# Shaping an antibody Fv against cobalamin adenosyltransferase

Cobalamin adenosyltransferase is a bacterial enzyme. The site considered here spans helices, loops and a stretch of strand.

Target sequence: MVTLADARRVIAAAEQKAGEIGQPMNIAVADAGGNLVAHVRMDGAWMGSVDISIKKAWTSRAFDIATKDLAPLSQPGKDFFGIHASNDGRVMIFAGGIPLKRDGQVVGAIGVSGGSGKQDHEVAEAGAKAF

Starting Fv: VH: DVQLQESGPSLVKPSQTLSLTCSVTGDTVSSKPWSWIRKFPGNRLEYMGFVFFEGRTSYNPSLKSRISITRDTSKNQYYLDLNSVTTEDTATYYCANFPGDYWGQGTLVTVSA VL: DIVLTQSPATLSVTPGNSVSLSCRASQSIDDYLHWYQQKSHESPRLLIKYADTRESGIPSRFSGSGSGTDFTLSINSVETEDFGMYFCQQRYDSTSTFGGGTKLEIK

Computed backbone of the complex, before any changes:
Amino acid sequence: MVTLADARRVIAAAEQKAGEIGQPMNIAVADAGGNLVAHVRMDGAWMGSVDISIKKAWTSRAFDIATKDLAPLSQPGKDFFGIHASNDGRVMIFAGGIPLKRDGQVVGAIGVSGGSGKQDHEVAEAGAKAF
Amino acid sequence: DVQLQESGPSLVKPSQTLSLTCSVTGDTVSSKPWSWIRKFPGNRLEYMGFVFFEGRTSYNPSLKSRISITRDTSKNQYYLDLNSVTTEDTATYYCANFPGDYWGQGTLVTVSA
Amino acid sequence: DIVLTQSPATLSVTPGNSVSLSCRASQSIDDYLHWYQQKSHESPRLLIKYADTRESGIPSRFSGSGSGTDFTLSINSVETEDFGMYFCQQRYDSTSTFGGGTKLEIK
Repeated sequence: MVTLADARRVIAAAEQKAGEIGQPMNIAVADAGGNLVAHVRMDGAWMGSVDISIKKAWTSRAFDIATKDLAPLSQPGKDFFGIHASNDGRVMIFAGGIPLKRDGQVVGAIGVSGGSGKQDHEVAEAGAKAF
Repeated sequence: DVQLQESGPSLVKPSQTLSLTCSVTGDTVSSKPWSWIRKFPGNRLEYMGFVFFEGRTSYNPSLKSRISITRDTSKNQYYLDLNSVTTEDTATYYCANFPGDYWGQGTLVTVSA
Repeated sequence: DIVLTQSPATLSVTPGNSVSLSCRASQSIDDYLHWYQQKSHESPRLLIKYADTRESGIPSRFSGSGSGTDFTLSINSVETEDFGMYFCQQRYDSTSTFGGGTKLEIK
């Protein structure tokens, strides 16, 4: 189970990475049900990325896949094209969402938004490693 | 811990269907993508495909007319059916999670008359 | 399909020395390149994901680098348990492909 203490630790590690690369981020942590546990918006982070970070966490838990890995499966002409229109538009098909695992099981997810896809994923990885 | 175990026949005749089962313990088959990958003699690996949410699949185009990957969530298993096999389908078959963090032990399937 | 070309096909090394293994993609795959080790009679083991990110539990002597088309797996101070096959895999396309492998063997 993802506790608030877990979420704070994950977010702190992600914030540190975001600071190191000079990119303000929105960082969200969701539990096993896909419900938000915690979110931070770093000063200067894009307001539109509040929702996006939360939805990236939701997407990663809902499909137990990093959103970076979902992206190539869901492009026009690919087998999962259209997935981004499902679930009332909650499915994010670009990098920044990563499942959180404990004992081999996905128990939650982190979602990061505010930079390039590479930056978002890098920050999310830093958070996930601290879980 | 997650464990994946392949099972099925070790010998299949040409033109028949190769059918394999992957039994998953320590994880669930229902919502996650699960893959089949094979290794030919000579160490060439081929990604065959995976099954994902609602039983939807993605297949290697070279296999698309012959392959079926399905699952049974009540048994926590997923399956490979490869139709119309030839001797070129002789390989060690692995089940694995998508994207490839955990692999089964592999099972050698020989296609021979 | 995206073709991955690994070189060399075989690499002989004395334990304690360092090696680099190459994987070249037929088109840009950004950083969607992953490295696997497979020892005799074992299943493949993920070492490096997304070109440069070491998987949990993988010794620090393994590192990856590169982006686009040219990728390198480096092993500093090769140990006897490191001998075996190494494969790269691209996950840039929904149809994933593997390289032909590099055999790392004792010199």

The site offers hydrophobic side chains (F63, I65, L73, F80) alongside charged ones (K68, D69, K118, E125). Binder residues carry VH or VL, numbered sequentially along each chain; unprefixed residues are the target's. All structures and binding effects come from computer models, not measurements. Each variant is built on the best design so far, the template.

## The heavy-chain loops and CDR-L2

Problem: What does VH S31->R + VH F52->L + VH P99->R + VH D101->Q do? VH S31 grazes F63 and D64, VH F52 rests against F63 and F80, VH P99 skims D69, and VH D101 pairs with K101.

Solution: Computed binding goes down sharply. VH R31 pairs with D64 but approaches the positive R61, VH L52 loses F63, and the K101 salt bridge disappears. Thinner packing and repulsion may both contribute.

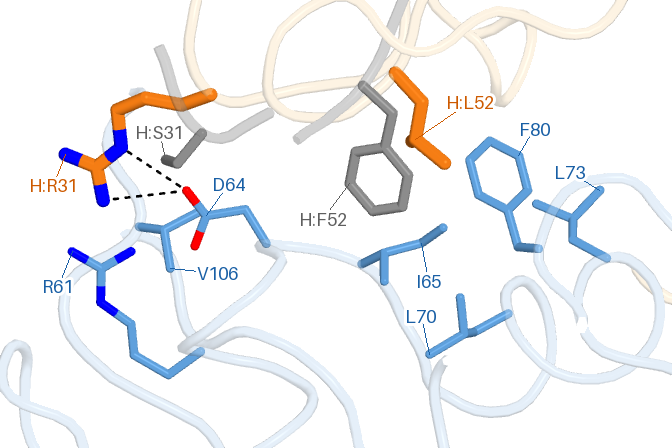
VH F52->L and VH S31->R near R61, D64 and F80, with old side chains gray, new ones orange and target residues blue. Dashes in these pictures mark polar contacts in a single prediction; only those that persist from model to model count as bonds in the text.

Problem: VL T53 lies against E125. How does VL T53->K fare?

Solution: It is predicted to be harmful. The lysine pairs with E122, but nearby VL K49 loses its salt bridge to E125. The two positive side chains may crowd each other.

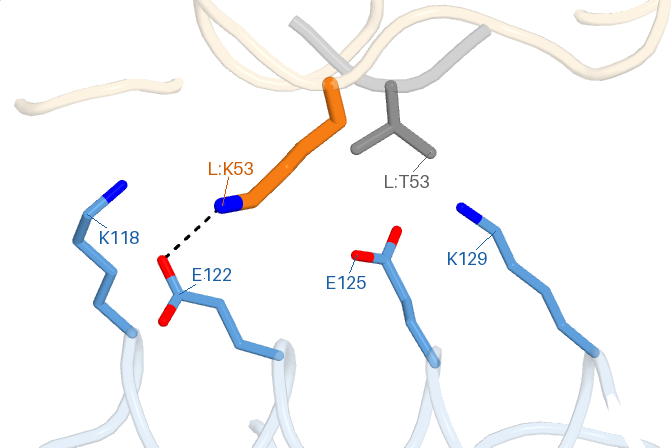
VL T53->K near E122 and E125.

Problem: What about VH P33->F + VH F53->P + VH F98->L + VH D101->S? VH P33 brushes F63 and D64, VH F53 meets F63, F80 and I83, VH F98 covers I65 and L73, and VH D101 pairs with K101.

Solution: The set is computed to be very unfavorable, and no reliable binding arrangement emerges. Removing aromatic rings from the hydrophobic patch is a plausible cause, though none is tested alone.

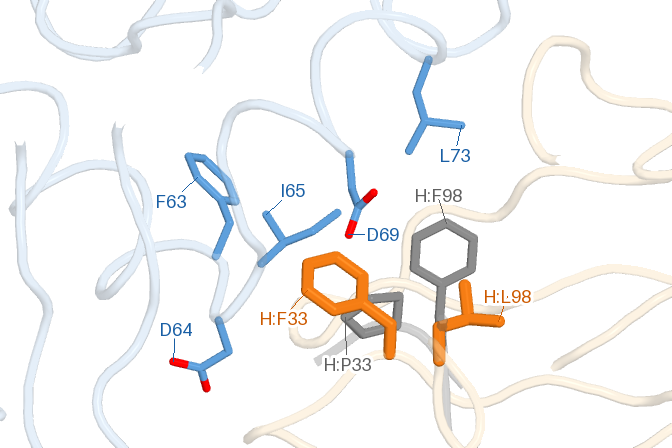
VH P33->F and VH F98->L overlaid on the template's pose, near F63, I65 and L73.

Problem: In CDR-H1, VH K32 leans on D64. What follows from VH K32->G?

Solution: Computed binding goes up, and this becomes the template. Glycine only grazes F63 and D64, so the gain may come from relieving crowding or freeing the backbone.

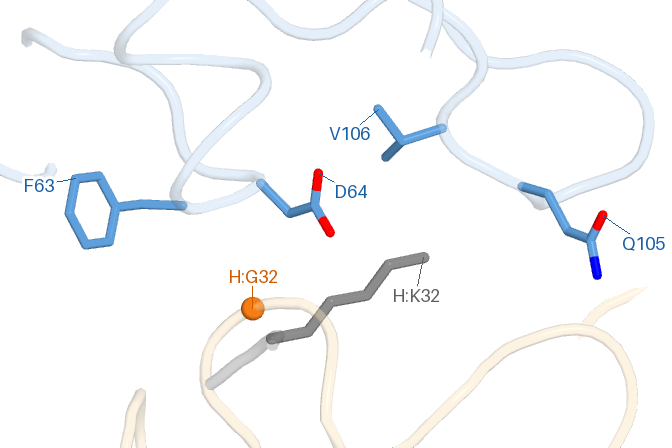
VH K32->G beside F63 and D64.

## CDR-L3 and the outer contacts

Problem: VH S30 has no lasting contact, while VL S94 skims L73 and K78. Does VH S30->G + VL S94->E matter?

Solution: The pair is predicted to be harmless but no help, and is dropped. VH G30 stays uninvolved. VL E94 reaches K78 and hydrogen-bonds to the D79 backbone, but sits near that residue's negative charge.

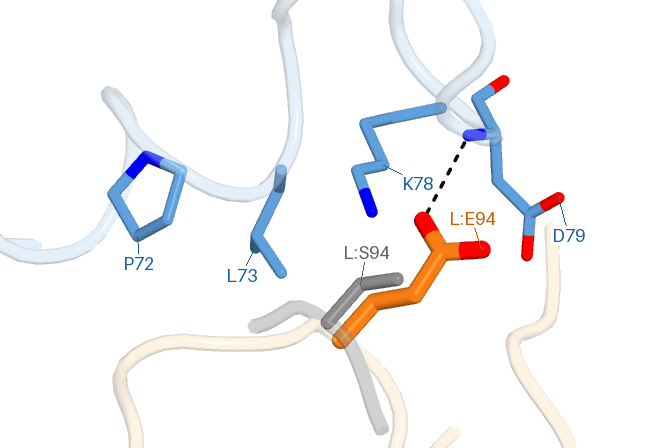
VL S94->E near K78 and D79.

Problem: And VL S94->E alone, at that same light contact with L73 and K78?

Solution: Computed binding again holds level, and the template stays. The same contacts form, suggesting that repulsion offsets the hydrogen bond.

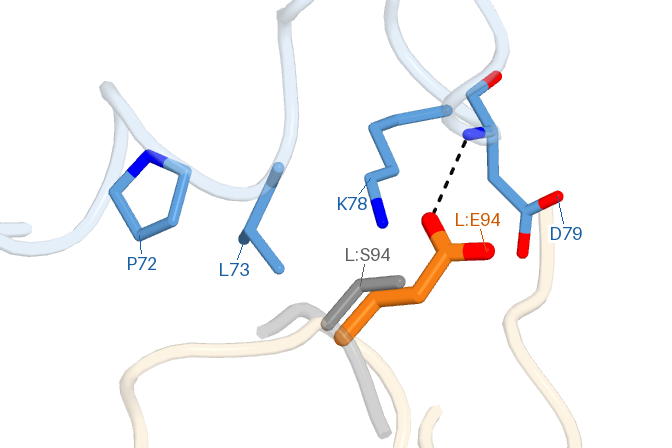
VL S94->E alone, with L73, K78 and D79.

Problem: VL D31 pairs with K68 and K118, and VL T53 touches E125. What happens with VL D31->H + VL T53->D?

Solution: The pair is predicted to destabilize the complex greatly. Histidine gives up the lysine salt bridges, while VL D53 pairs with K129 but faces the negative E125. Either mismatch could be responsible.

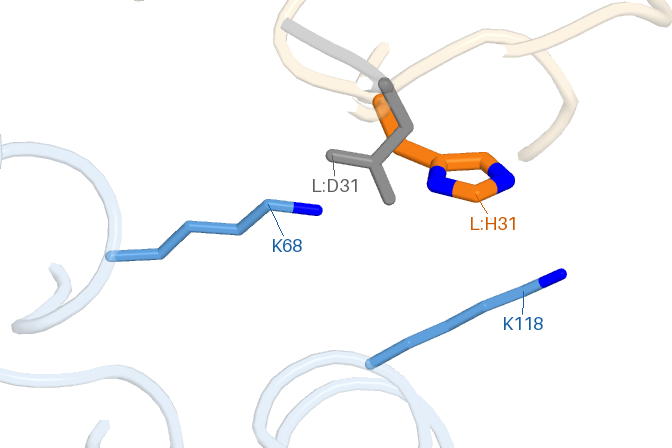
VL D31->H near K68 and K118.

Problem: How does VH D27->F + VH T57->I + VL D31->L + VL D52->G compare? VH D27 brushes G104 and Q105, and VH T57 brushes D79 and F80. VL D31 pairs with K68 and K118, and VL D52 with K118, close to E122.

Solution: Computed binding falls steeply. VH F27 settles against K101, G104 and Q105, but both VL positions disengage and VL Y32 loses K68. The added packing apparently cannot replace the charge pairing.

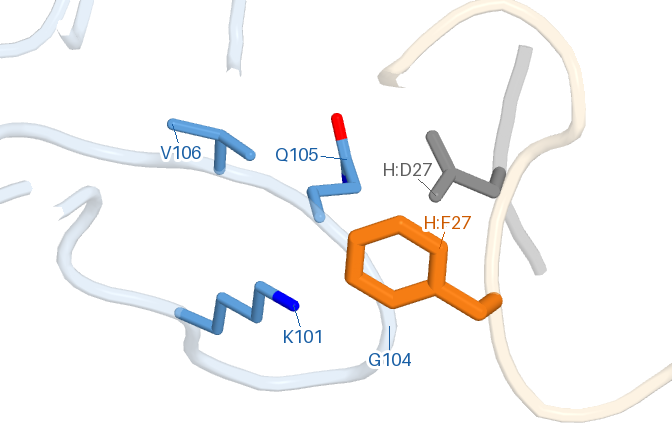
VH D27->F near K101, G104 and Q105.

Problem: VH G32 grazes F63 and D64, and VL D31 pairs with the lysines. What does VH G32->Y + VL D31->Y bring?

Solution: It is predicted to be very harmful, and the Fv cannot be placed with confidence. Bulk at VH 32, lost charge at VL 31, or both could explain this.

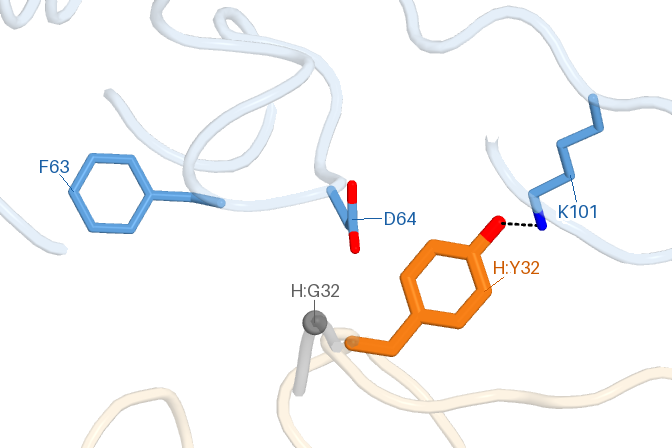
VH G32->Y near F63 and D64.

## Around D69, D79 and F80

Problem: VH P99 skims D69, and VL S94 skims L73 and K78. What is the effect of VH P99->A + VL S94->E?

Solution: The pair is predicted to stabilize the complex, and both mutations enter the template. VH A99 makes no lasting contact, while VL E94 meets L73, K78 and D79. Elsewhere, VH P33 reaches I65 and VL R91 pairs with D69. Since the glutamate alone is neutral, removing proline may let CDR-H3 and its neighbors settle, possibly with the glutamate's help.

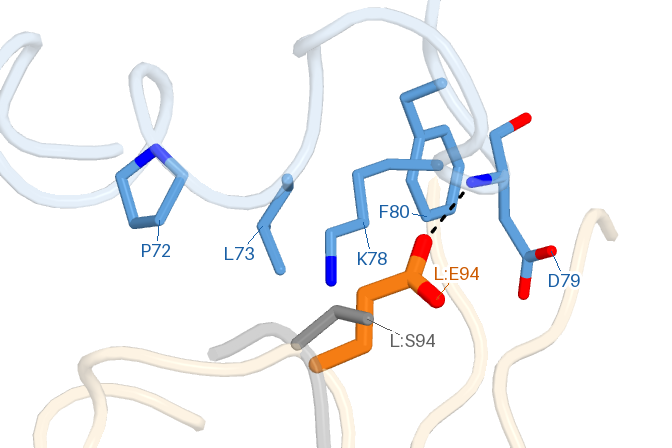
VL S94->E near L73, K78 and D79.

Problem: VH R56 lies on F80 and hydrogen-bonds to the D79 backbone. Does VH R56->K change anything?

Solution: It is computed to be neutral and is set aside. Lysine keeps the F80 contact without the hydrogen bond, which therefore seems dispensable.

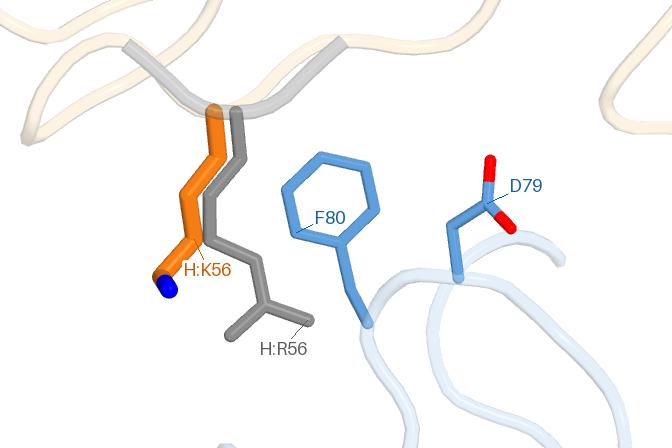
VH R56->K beside D79 and F80.

Problem: What comes of VH G26->D + VH S31->R + VH G32->A + VL K49->N? VH G26 brushes Q105, VH S31 hydrogen-bonds to D64, VH G32 bonds backbone to backbone with F63, and VL K49 pairs with E125.

Solution: Computed binding goes down. VH D26 gains a backbone hydrogen bond to Q105, and VH R31 pairs with D64 but again nears R61. The F63 bond and E125 salt bridge vanish, perhaps outweighing those gains.

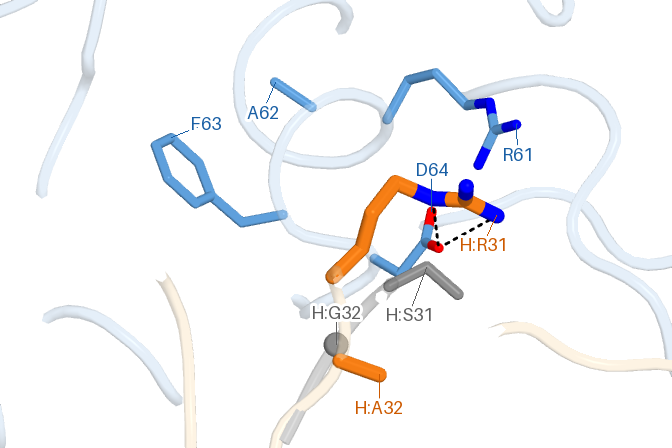
VH S31->R and VH G32->A near R61, F63 and D64.

Problem: How does VH P33->I + VL Y32->F + VL T53->S + VL R91->K fare? VH P33 touches I65, VL T53 touches E125, and VL R91 pairs with D69. VL Y32 lies against K68 and P72, hydrogen-bonding to the K68 backbone.

Solution: The set is computed to be unfavorable. VH I33 keeps I65 and VL S53 hydrogen-bonds to E125, but the tyrosine's hydrogen bond, the D69 salt bridge and VH F98's contact with I65 are lost. The cost cannot be pinned on one mutation.

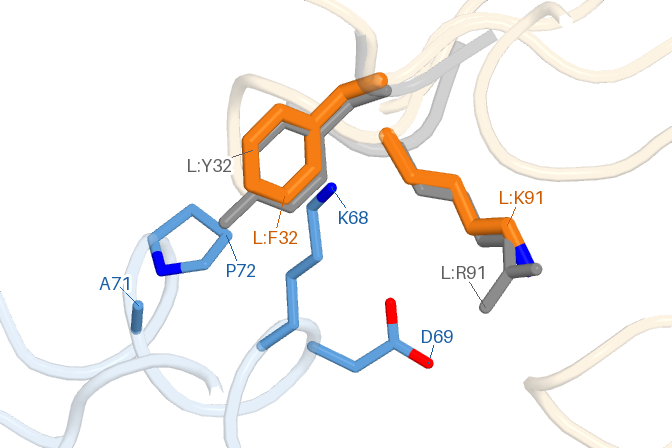
VL Y32->F and VL R91->K near K68, D69 and P72.

Problem: What if VL R91->G removes the partner of D69?

Solution: The mutation is predicted to be harmless, without improving the template, and is left out. Glycine only skims P72, while VH F98 gains contact with L73, possibly compensating for the salt bridge.

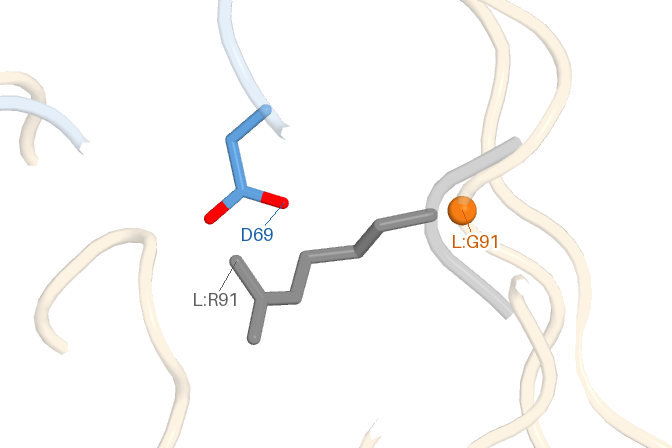
VL R91->G near D69.

Problem: What does VH T28->S + VH R56->K + VL R91->G + VL T95->P do? Neither threonine has a lasting contact; VH R56 engages D79 and F80, and VL R91 pairs with D69.

Solution: The combination is predicted to be helpful and becomes the template. VH K56 keeps F80, VH F98 gains L73, and VL K49 switches from E125 to D69, while VH D101 loses K101 and VL E94 loses K78. VH S28 and VL P95 stay clear of the target. Proline may steady CDR-L3, but the contacts do not clearly explain the gain.

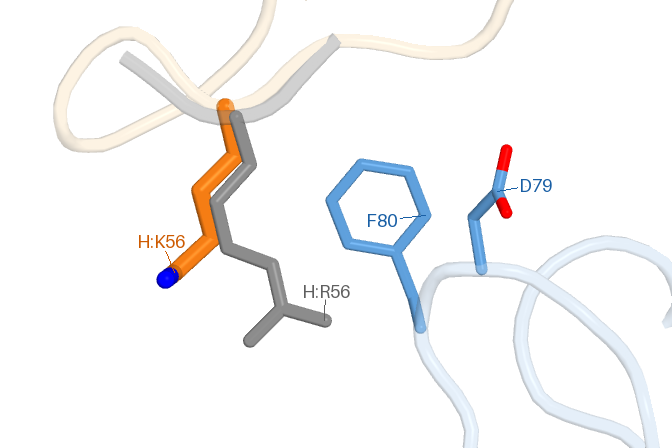
VH R56->K near D79 and F80.

Problem: VL Y32 lies against K68 and P72 and hydrogen-bonds to the K68 backbone. How does VL Y32->E compare?

Solution: It is predicted to destabilize the complex and is dropped. Glutamate pairs with K68 but sacrifices the ring's contacts and approaches the negative D69, which loses VL K49. Tyrosine probably suits this mixed-charge spot better.

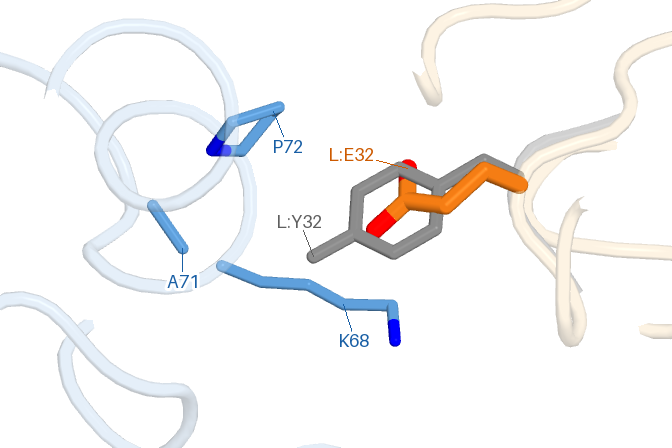
VL Y32->E near K68 and P72.

## The whole interface

The best design carries VH T28->S + VH K32->G + VH R56->K + VH P99->A + VL R91->G + VL S94->E + VL T95->P. Its computed binding is far better than the start's, with a confidently modelled interface.

Final Fv: VH: DVQLQESGPSLVKPSQTLSLTCSVTGDSVSSGPWSWIRKFPGNRLEYMGFVFFEGKTSYNPSLKSRISITRDTSKNQYYLDLNSVTTEDTATYYCANFAGDYWGQGTLVTVSA VL: DIVLTQSPATLSVTPGNSVSLSCRASQSIDDYLHWYQQKSHESPRLLIKYADTRESGIPSRFSGSGSGTDFTLSINSVETEDFGMYFCQQGYDEPSTFGGGTKLEIK

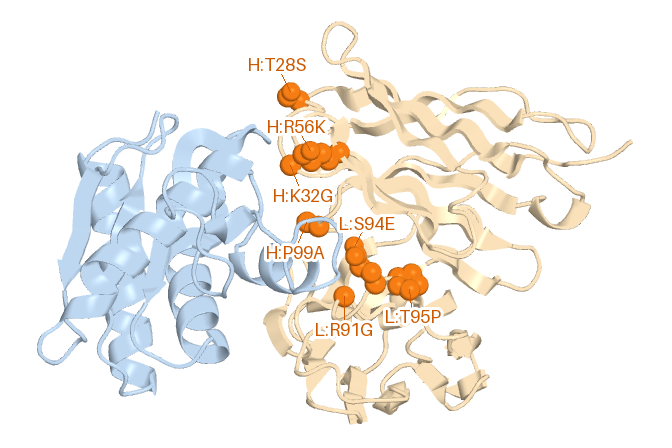
The final complex, with the target pale blue, the binder pale orange and changed side chains as orange spheres.

The predictions favor aromatic rings at VH 50, 52, 53 and 98 over the patch formed by F63, I65, L73 and F80. They favor aspartates at VL 31 and 52 facing K68 and K118, tyrosines at VL 32 and 50 against K68, and lysine at VL 49 near D69. Much of this rests on modelled contacts and combined mutations. Glycine is preferred at VH 32, and alanine at VH 99 works alongside VL E94, while VH 56 and VL 91 tolerate change.

The models argue against bulk at VH 32, lysine at VL 53, glutamate at VL 32, and stripping away the aromatic or acidic anchors. A new salt bridge is a doubtful bargain when it brings like charges together or displaces existing contacts.